The target is a DUF5659 domain-containing protein from a marine sediment metagenome.

Target sequence: MNMNNKDTFSTSDLPLATFLYASGILLEEIQDIPNEYRKKVFVFSIPPDELLADFQSGNAHINVLALNNAQNTLKGLVNQR

Starting antibody Fv, with heavy (H:) and light (L:) chains each numbered sequentially: VH: DVQLQESGPSLVKPSQTLSLTCSVTGDSVSENRWSWIRKFPGNRLEYMGYVSSSGKLFYNPSLKSRISITRDTSKNQYYLDLNSVTTEDTATYYCANSNGEYWGQGTLVTVSA VL: DIVLTQSPATLSVTPGNSVSLSCRASQSIFIGLHWYQQKSHESPRLLIKFASILVSGIPSRFSGSGSGTDFTLSINSVETEDFGMYFCQQSFDKLWTFGGGTKLEIK

Predicted starting complex, target first:
């Protein structure tokens, strides 16, 4: 629904954020949500619609180790904040 | 469709500031990320930096003390200023959108005494 | 900086034959690799985004593959309008970097 922001794609969904990171989408920053303790927003460069559709339809394929390493990296970045 | 057009001088003297304009149609400068890229003689491409939709800047560290990217949302334009140029800054300069799908036609800027 | 190394520097081909161009990254960039064509006196034209996604309006004879550090652009049945320079570019980092290019020329 955020069609007017052609610059970034944001998500608080850790599985989606992990998938995007492991796919090579630039993670630009991690933001705190006002009044939401410990909940984070991962701000990415715009991913291709095809990649998002694959994730949403359950058709995404990715190397399991790459996904696990991406998740550990993201959790590490969140804890350093 | 989105179109980008570079404009500015084709010749700049050493030690002066190189100033270029990118005019954008078909998209809003305030609602996207906009980049400057240059291509040196010999086909080497160098990313120079961007201005984001929120006005955040990123500059190539090799240029950080000399580069400024600004925008004028009322004219739907964004700008490159590169200070203290030398002959090594001779290149074709391009403006481009966030995903590299749209580029301007490019403008050759020669730095010569 | 993430260094992209393209090979070969020059590739000569007879129209109708197929070719593959290589791009190697100095570190894993997952699928954050894009391919451009640039003909003389033209701006770069995006062909393939994110290693394998064909950009709308690009002929289907172009395809891309690879992930991690090794990437390939393939052109099936090269046509005369395909001759020119080809560059890879990564967007995994804020500082985009480009490969040195492969010149595709008529044999």
């Amino acid at each position: 629904m955020n069609m007017n922001n052609k610059d970034t794609f944001s998500t608080s969904d850790l599985p989606l954020a992990t998938f995007l990171y492991a796919s090579g989408i630039l993670l630009e920053e991690i933001q705190d949500i006002p009044n939401e303790y410990r909940k984070k927003v991962f701000v990415f460069s715009i991913p291709p619609d095809e990649l998002l559709a694959d994730f949403q339809s359950g058709n995404a394929h990715i190397n399991v180790l790459a996904l696990n390493n991406a998740q550990n990296t993201l959790k590490g970045l969140v804890n350093q904040r | 469709d989105v179109q980008l057009q570079e404009s500015g001088p084709s010749l700049v003297k050493p030690s002066q500031t190189l100033s270029l304009t990118c005019s954008v149609t078909g998209d809003s400068v305030s609602e996207n990320r906009w980049s400057w890229i240059r291509k040196f003689p010999g086909n080497r491409l160098e990313y120079m930096g961007y201005v984001s939709s929120s006005g955040k800047l990123f500059y190539n560290p090799s240029l950080k003390s000399r580069i400024s990217i600004t925008r004028d949302t009322s004219k739907n334009q964004y700008y490159l200023d590169l200070n203290s140029v030398t002959t090594e800054d001779t290149a074709t300069y391009y403006c481009a959108n966030s995903n590299g799908e749209y580029w301007g036609q490019g403008t050759l800027v020669t730095v010569s005494a | 900086d993430i260094v992209l190394t393209q090979s070969p520097a020059t590739l000569s081909v007879t129209p109708g034959n197929s070719v593959s161009l290589s791009c190697r990254a100095s570190q894993s960039i997952f699928i954050g690799l894009h391919w451009y064509q640039q003909k003389s006196h033209e701006s770069p034209r995006l062909l393939i985004k994110f290693a394998s996604i064909l950009v709308s309006g690009i002929p289907s004879r172009f395809s891309g593959s690879g992930s991690g550090t090794d990437f390939t652009l393939s052109i099936n049945s090269v046509e005369t309008e395909d001759f020119g320079m080809y560059f890879c570019q990564q967007s995994f980092d804020k500082l985009w970097t480009f490969g040195g290019g492969t010149k595709l020329e008529i044999k």

All structures and binding changes here are computed predictions, not experimental observations.

If H:E31→S is made in CDR-H1, binding is probably unaffected. The glutamate only grazes the target's N-terminal stretch from N4 to D7, while the serine forms a backbone-to-backbone hydrogen bond with target K6. Such a bond needs no particular side chain, and it brings no evident advantage here. The starting sequence remains the working design.

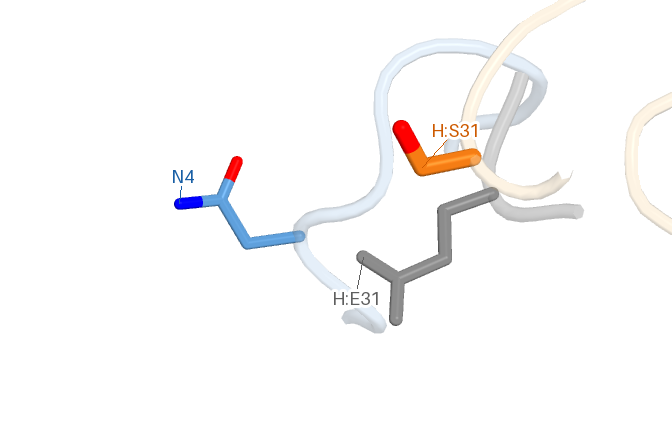
H:E31→S near target N4, with the old side chain in gray, the new one in orange and target residues in blue. Only one of the repeated predictions is pictured each time, with dashes for its possible hydrogen bonds; the text counts only contacts that most of the models share.

Against the working design, L:I53→Y in CDR-L2 likely ties on binding. The isoleucine rests against target P48 and E50. The longer tyrosine lies along E50 and L51 instead, and makes a hydrogen bond to target D54. The new contacts may simply offset the loss of P48, and the change is not kept.

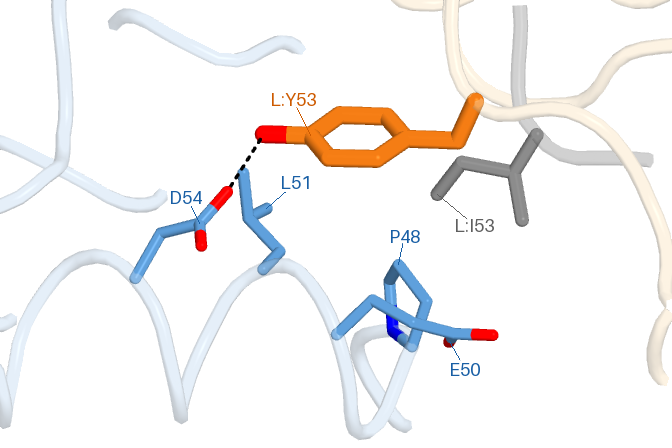
L:I53→Y with target P48, E50, L51 and D54.

H:S52→I/H:S53→P in CDR-H2 is predicted to impair binding. Isoleucine fits more closely against target D7 than H:S52 does, but H:S53 holds that aspartate through backbone and side-chain hydrogen bonds, and proline keeps only the packing. H:N32 also leaves target K6, and L:I53 leaves target E50. Proline has neither a hydroxyl nor a backbone NH, so an acid short of donors is a plausible cause, though this step cannot separate the two changes.

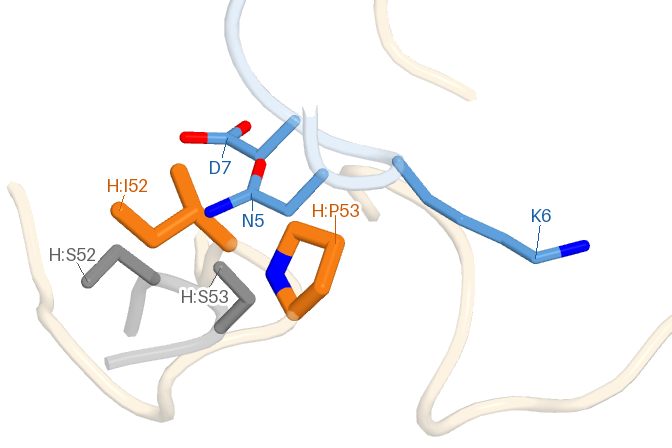
H:S52→I/H:S53→P with target N5, K6 and D7.

With L:D93→G in CDR-L3, binding would probably be compromised. The aspartate only brushes target L26, yet the glycine variant cannot be placed on the target with confidence. So faint a contact does not explain the loss. Glycine may loosen the loop between L:F92, which sits on target Y21 and G24, and L:K94, which sits on target L26.

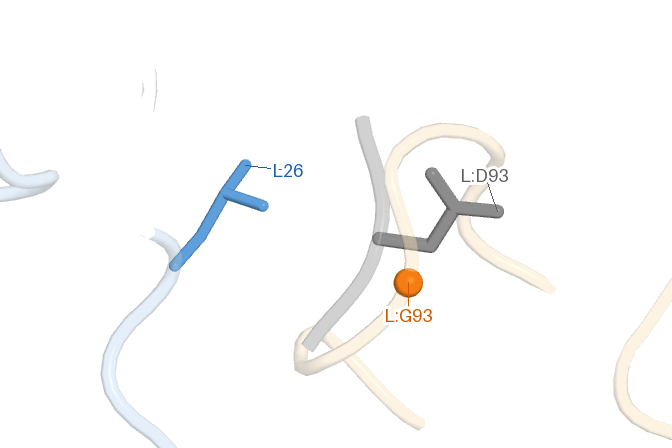
L:D93→G beside target L26.

Compared with the working design, H:R33→N/L:S91→D likely loses heavily on binding. H:R33, in CDR-H1, lies against target D7 and forms salt bridges with D7 and E28, whereas L:S91, in CDR-L3, hardly reaches target L26. The variant has no reliable bound arrangement. It removes a positive charge from an acidic patch and adds a negative one near a leucine, and either could hurt.

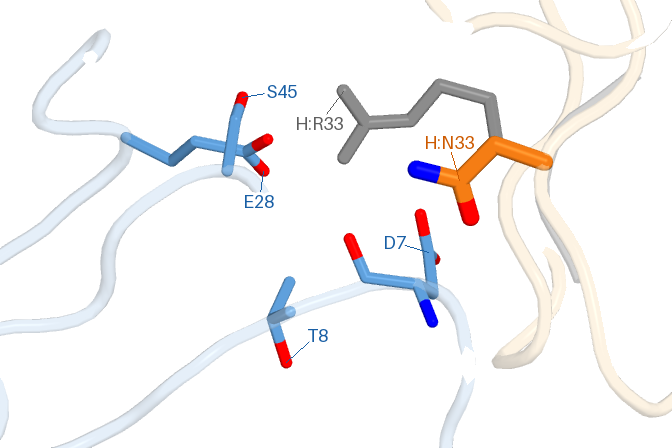
H:R33→N overlaid on the working design's pose, with target D7, T8, E28 and S45.

H:D27→S/L:F50→P is expected to weaken binding severely. In the working design, H:D27 of CDR-H1 pairs with the charge of target K6, and L:F50 of CDR-L2 covers the nonpolar target residues I25 and P48. Serine cannot form that salt bridge, and proline offers less surface while constraining the backbone. The model settles on no dependable complex, and each change's share of the loss is unknown.

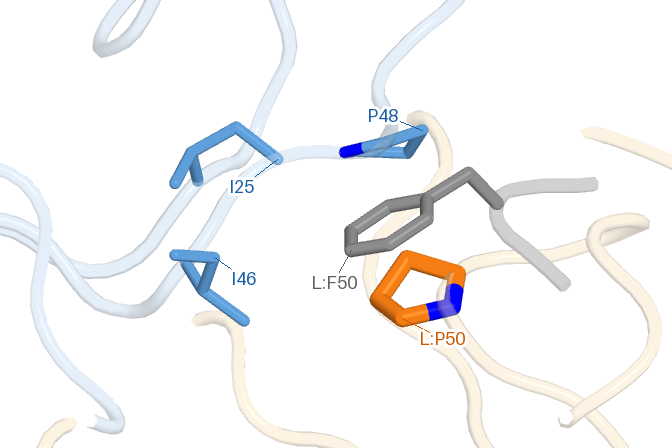
L:F50→P with target I25, I46 and P48.

If H:R33→W is made, binding is probably much poorer. Tryptophan is large and can donate a hydrogen bond, but it has no charge to replace the arginine's salt bridges with target D7 and E28. The variant's placement becomes uncertain, which suggests that bulk is no substitute for charge here.

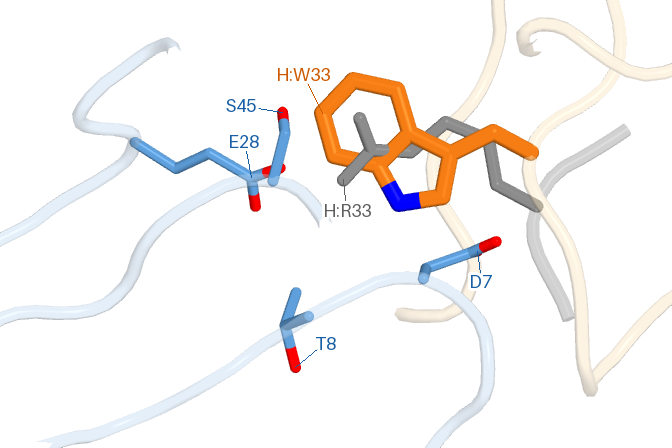
H:R33→W with target D7, T8, E28 and S45.

Against the working design, H:R33→H/H:K56→R likely falls far behind on binding. Histidine is shorter than arginine and mostly neutral at physiological pH, a poor match for target D7 and E28. In CDR-H2, arginine could in principle preserve the salt bridge from H:K56 to target E29, but the predicted complex is too uncertain to tell.

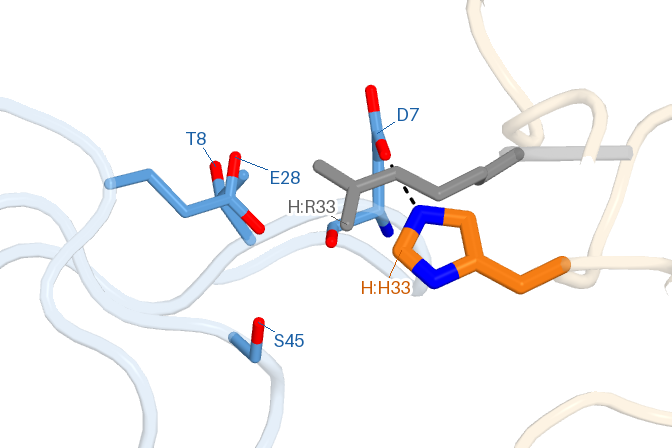
H:R33→H with target D7, T8, E28 and S45.

H:S53→N/L:S91→R is predicted to impair binding greatly, and no trustworthy pose emerges. H:S53 fits snugly against target D7 and hydrogen-bonds to it, and asparagine, although polar, may be too long to keep that geometry. Arginine at L:91 puts a large charged group where a small serine only skims target L26. Crowding at either site is possible.

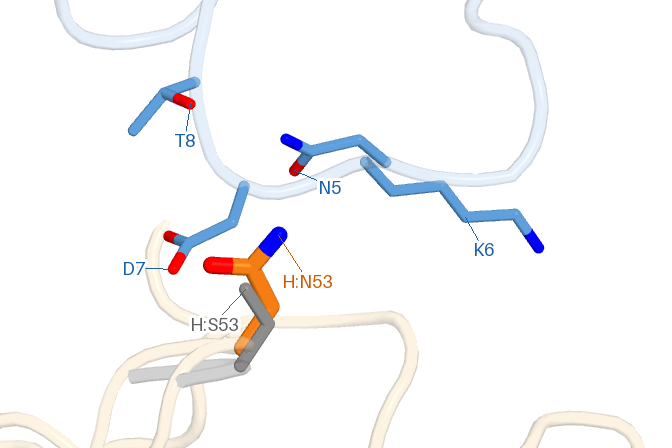
H:S53→N overlaid on the working design's pose, with target N5, K6, D7 and T8.

With H:R33→T, binding would probably be badly compromised. Threonine is short, branched and neutral, so it is unlikely to span target D7 and E28 as arginine does. Its position on the target is unresolved. A small polar residue apparently serves no better than a large aromatic one.

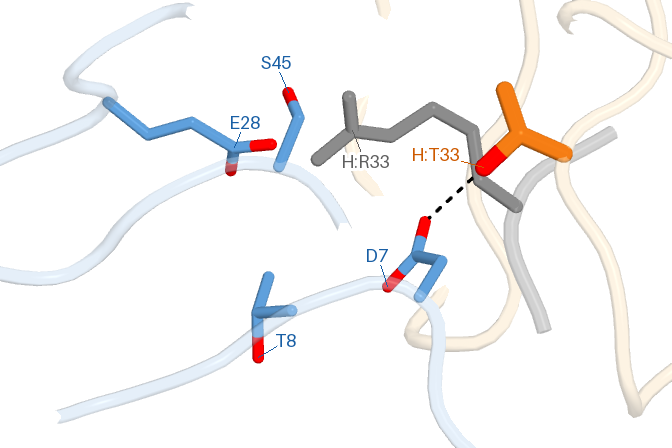
H:R33→T with target D7, T8, E28 and S45.

Set against the working design, H:R33→H alone likely loses by a wide margin. H:K56 stays in place this time, and the model still cannot position the binder reliably. Replacing the arginine that pairs with target D7 and E28 is thus enough to account for the earlier result with H:R33→H/H:K56→R.

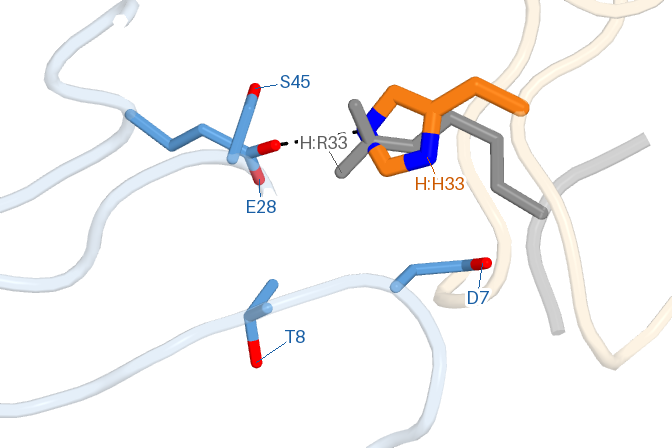
H:R33→H on its own, with target D7, T8, E28 and S45.

H:R33→N alone is predicted to reduce binding sharply. It gives no well-defined complex even with L:S91 intact, so the earlier loss does not require L:S91→D. Asparagine, histidine, threonine and tryptophan differ widely in shape, but all lack arginine's full positive charge, which points to the salt bridges with target D7 and E28 as an anchor. The working design is still the starting sequence.

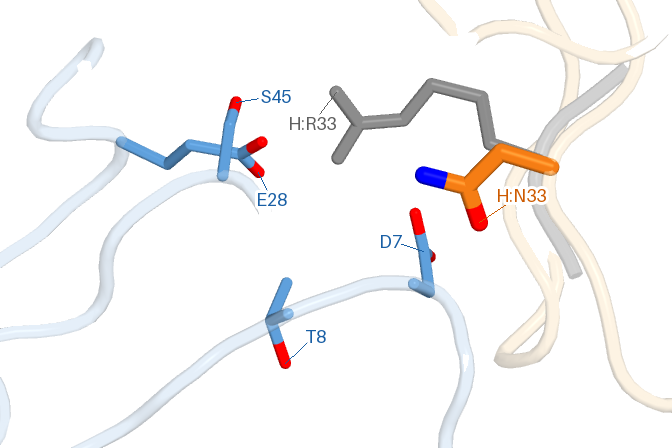
H:R33→N alone, overlaid on the working design's pose, with target D7, T8, E28 and S45.

If H:N99→R/L:K94→R is made, binding is probably improved. H:N99, in CDR-H3, has no lasting contact with the target, while arginine reaches target I46 and rests against it. In CDR-L3, L:R94 keeps the lysine's packing on target L26 and adds a salt bridge to E28 and a hydrogen bond to its backbone. Arginine's broad guanidinium group is well suited to engaging a carboxylate and a backbone carbonyl together. Framework residue L:K49 also gains a salt bridge with target E50. Neither change can be credited alone, and both enter the working design.

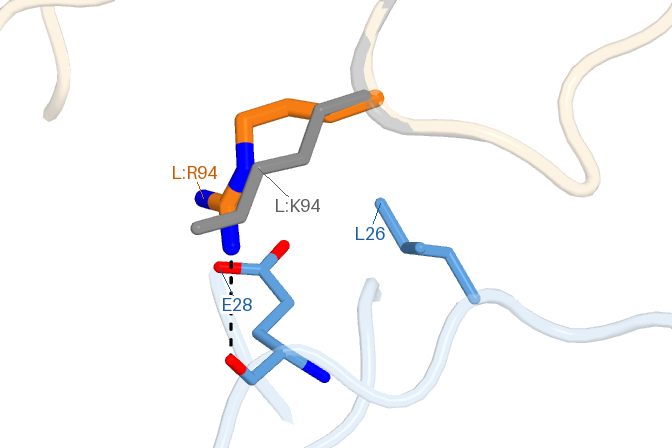
L:K94→R with target L26 and E28.

Against this new working design, H:E31→S likely ties on binding again. Glutamate and serine alike only graze target K6 and D7, and the earlier backbone hydrogen bond does not reappear. The position seems to matter little with either residue, and the glutamate stays.

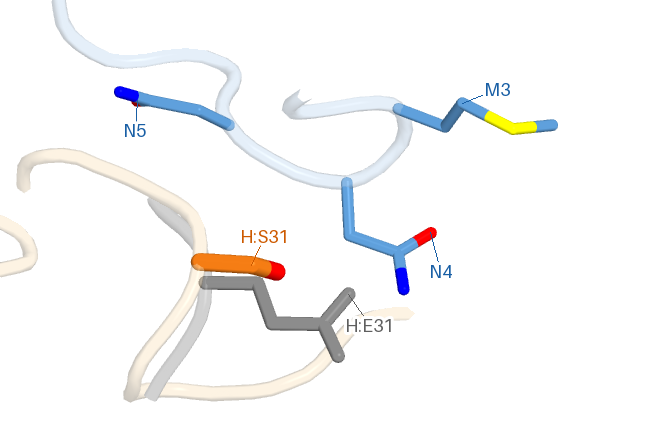
H:E31→S in the updated design, near target M3, N4 and N5.

H:S52→Y is expected to impair binding. Where serine scarcely meets target D7, tyrosine presses against D7 and E28 and hydrogen-bonds to E28. Its neighbours shift, however. H:R33 gains a hydrogen bond to target S45 but loses its salt bridge with D7, H:S53 no longer packs against D7, and L:K49 parts from target E50. The ring appears to disturb better contacts than it supplies, so H:S52 is retained.

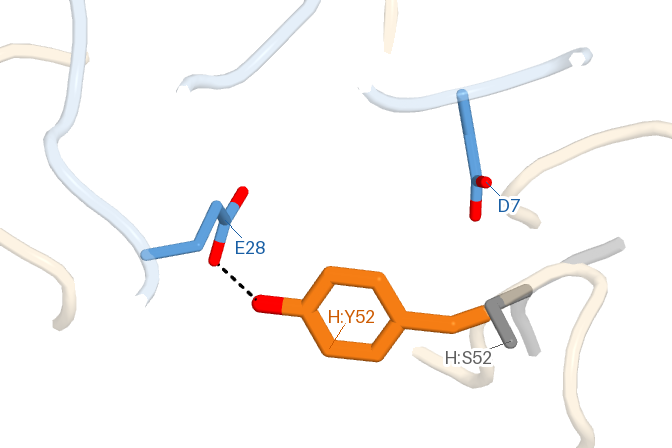
H:S52→Y with target D7 and E28.

With H:Y50→N/L:F92→W, binding would probably suffer. H:Y50, in CDR-H2, lightly touches target E28, and asparagine makes no consistent contact. Tryptophan at L:92 keeps the phenylalanine's contact with target G24 but loses Y21. The salt bridges from L:R94 to target E28 and from L:K49 to target E50 disappear, as does the packing of H:S53 on target D7. Either change might unsettle the fit, and neither is kept.

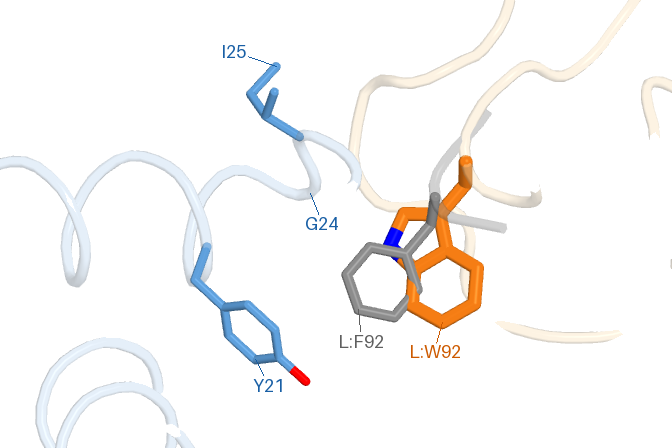
L:F92→W with target Y21, G24 and I25.

Compared with the working design, L:F30→W/L:F50→L likely loses on binding. L:F30, in CDR-L1, covers target Y21 through G24 and A66, and tryptophan extends this to A70. Leucine at L:50 keeps target I25 and P48 and adds L51. Meanwhile, L:I31 loses its backbone-to-backbone hydrogen bond with target S23. That unreplaced bond or a poorer shape match may be responsible, but the contacts do not settle it. Both phenylalanines stay.

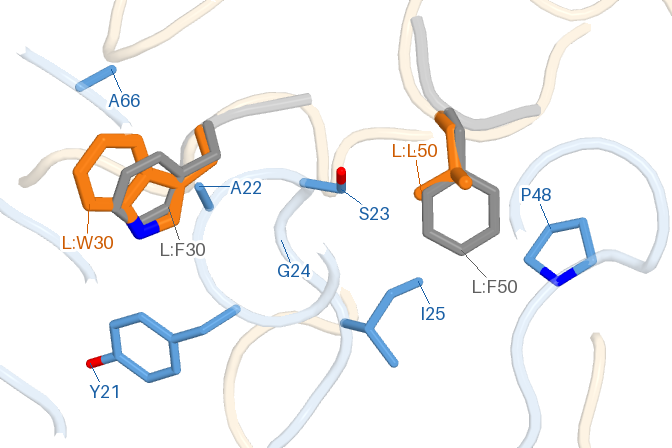
L:F30→W/L:F50→L with target Y21, A22, S23, G24, I25, P48 and A66.

L:I31→R in CDR-L1 is predicted to improve binding greatly. Isoleucine lies against target S23, and their backbones share a hydrogen bond. Arginine keeps the packing and hydrogen-bonds to S23 in a different way, no longer backbone to backbone. L:F30 moves off target S23 and G24 and onto A70, and L:I53 gains target L51. S23 lies at the end of a helix, where exposed oxygens generally suit a positively charged donor. This and the resettled packing may explain the gain, though its size is not obvious from the contacts. The change joins the working design.

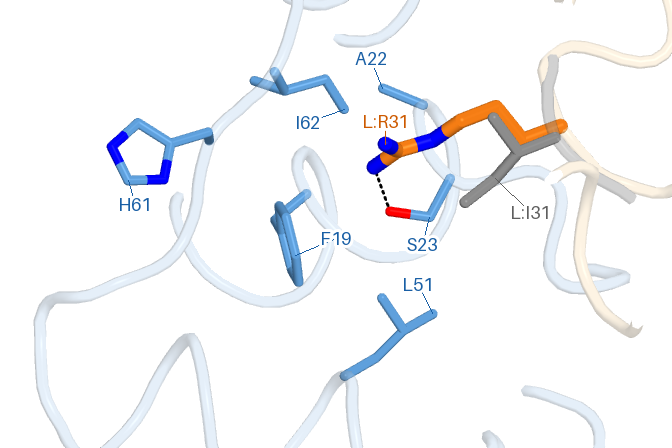
L:I31→R with target F19, A22, S23, L51, H61 and I62.

The best design overall carries H:N99→R/L:I31→R/L:K94→R. It is predicted to bind far better than the starting design, with a confidently modelled interface.

Final sequences: VH: DVQLQESGPSLVKPSQTLSLTCSVTGDSVSENRWSWIRKFPGNRLEYMGYVSSSGKLFYNPSLKSRISITRDTSKNQYYLDLNSVTTEDTATYYCANSRGEYWGQGTLVTVSA VL: DIVLTQSPATLSVTPGNSVSLSCRASQSIFRGLHWYQQKSHESPRLLIKFASILVSGIPSRFSGSGSGTDFTLSINSVETEDFGMYFCQQSFDRLWTFGGGTKLEIK

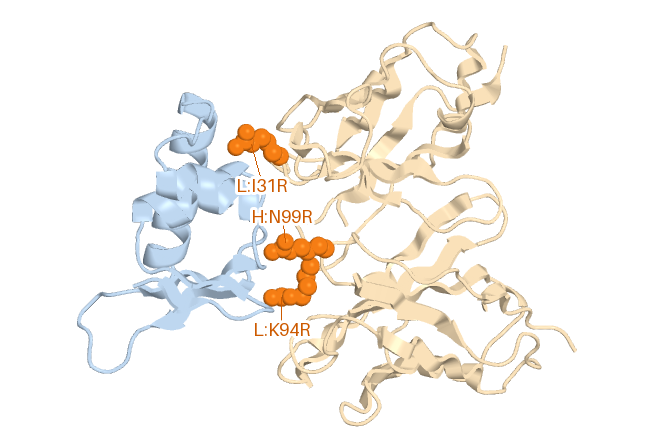
The whole final complex, with the target in pale blue, the binder in pale orange and the side chains that differ from the start as orange spheres.

The predictions favor a binder that meets this target's acidic residues with long, positively charged side chains. H:R33 is the clearest requirement, pairing with target D7 and E28. L:R94 also engages E28 while resting on target L26, and L:K49 pairs with target E50. Arginine features at uncharged polar sites too: L:R31 hydrogen-bonds to target S23, and in the final complex H:R99 bonds to the backbone of target P47. Around target D7, the predictions prefer small residues, with H:S53 supplying hydrogen bonds and H:S52 leaving room, while H:N32 rests against target K6.

The nonpolar surfaces are best served, among the variants tried, by the existing hydrophobic residues of the light chain. L:F30 lies on target Y21, A22, A66 and A70, L:F50 on I25 and P48, and L:F92 on Y21 and G24. L:I53 meets target E50 and L51 and appears to tolerate tyrosine, much as H:31 tolerates serine.

The predictions argue most firmly against a neutral residue at H:33, and also against bulk at H:52 and glycine at L:93. Replacing H:S53, L:S91 or any of those phenylalanines is disfavored too, though only on the evidence of paired changes. Extra contacts at one position are no assurance of better predicted binding, especially when they displace a neighbour's salt bridge or hydrogen bond.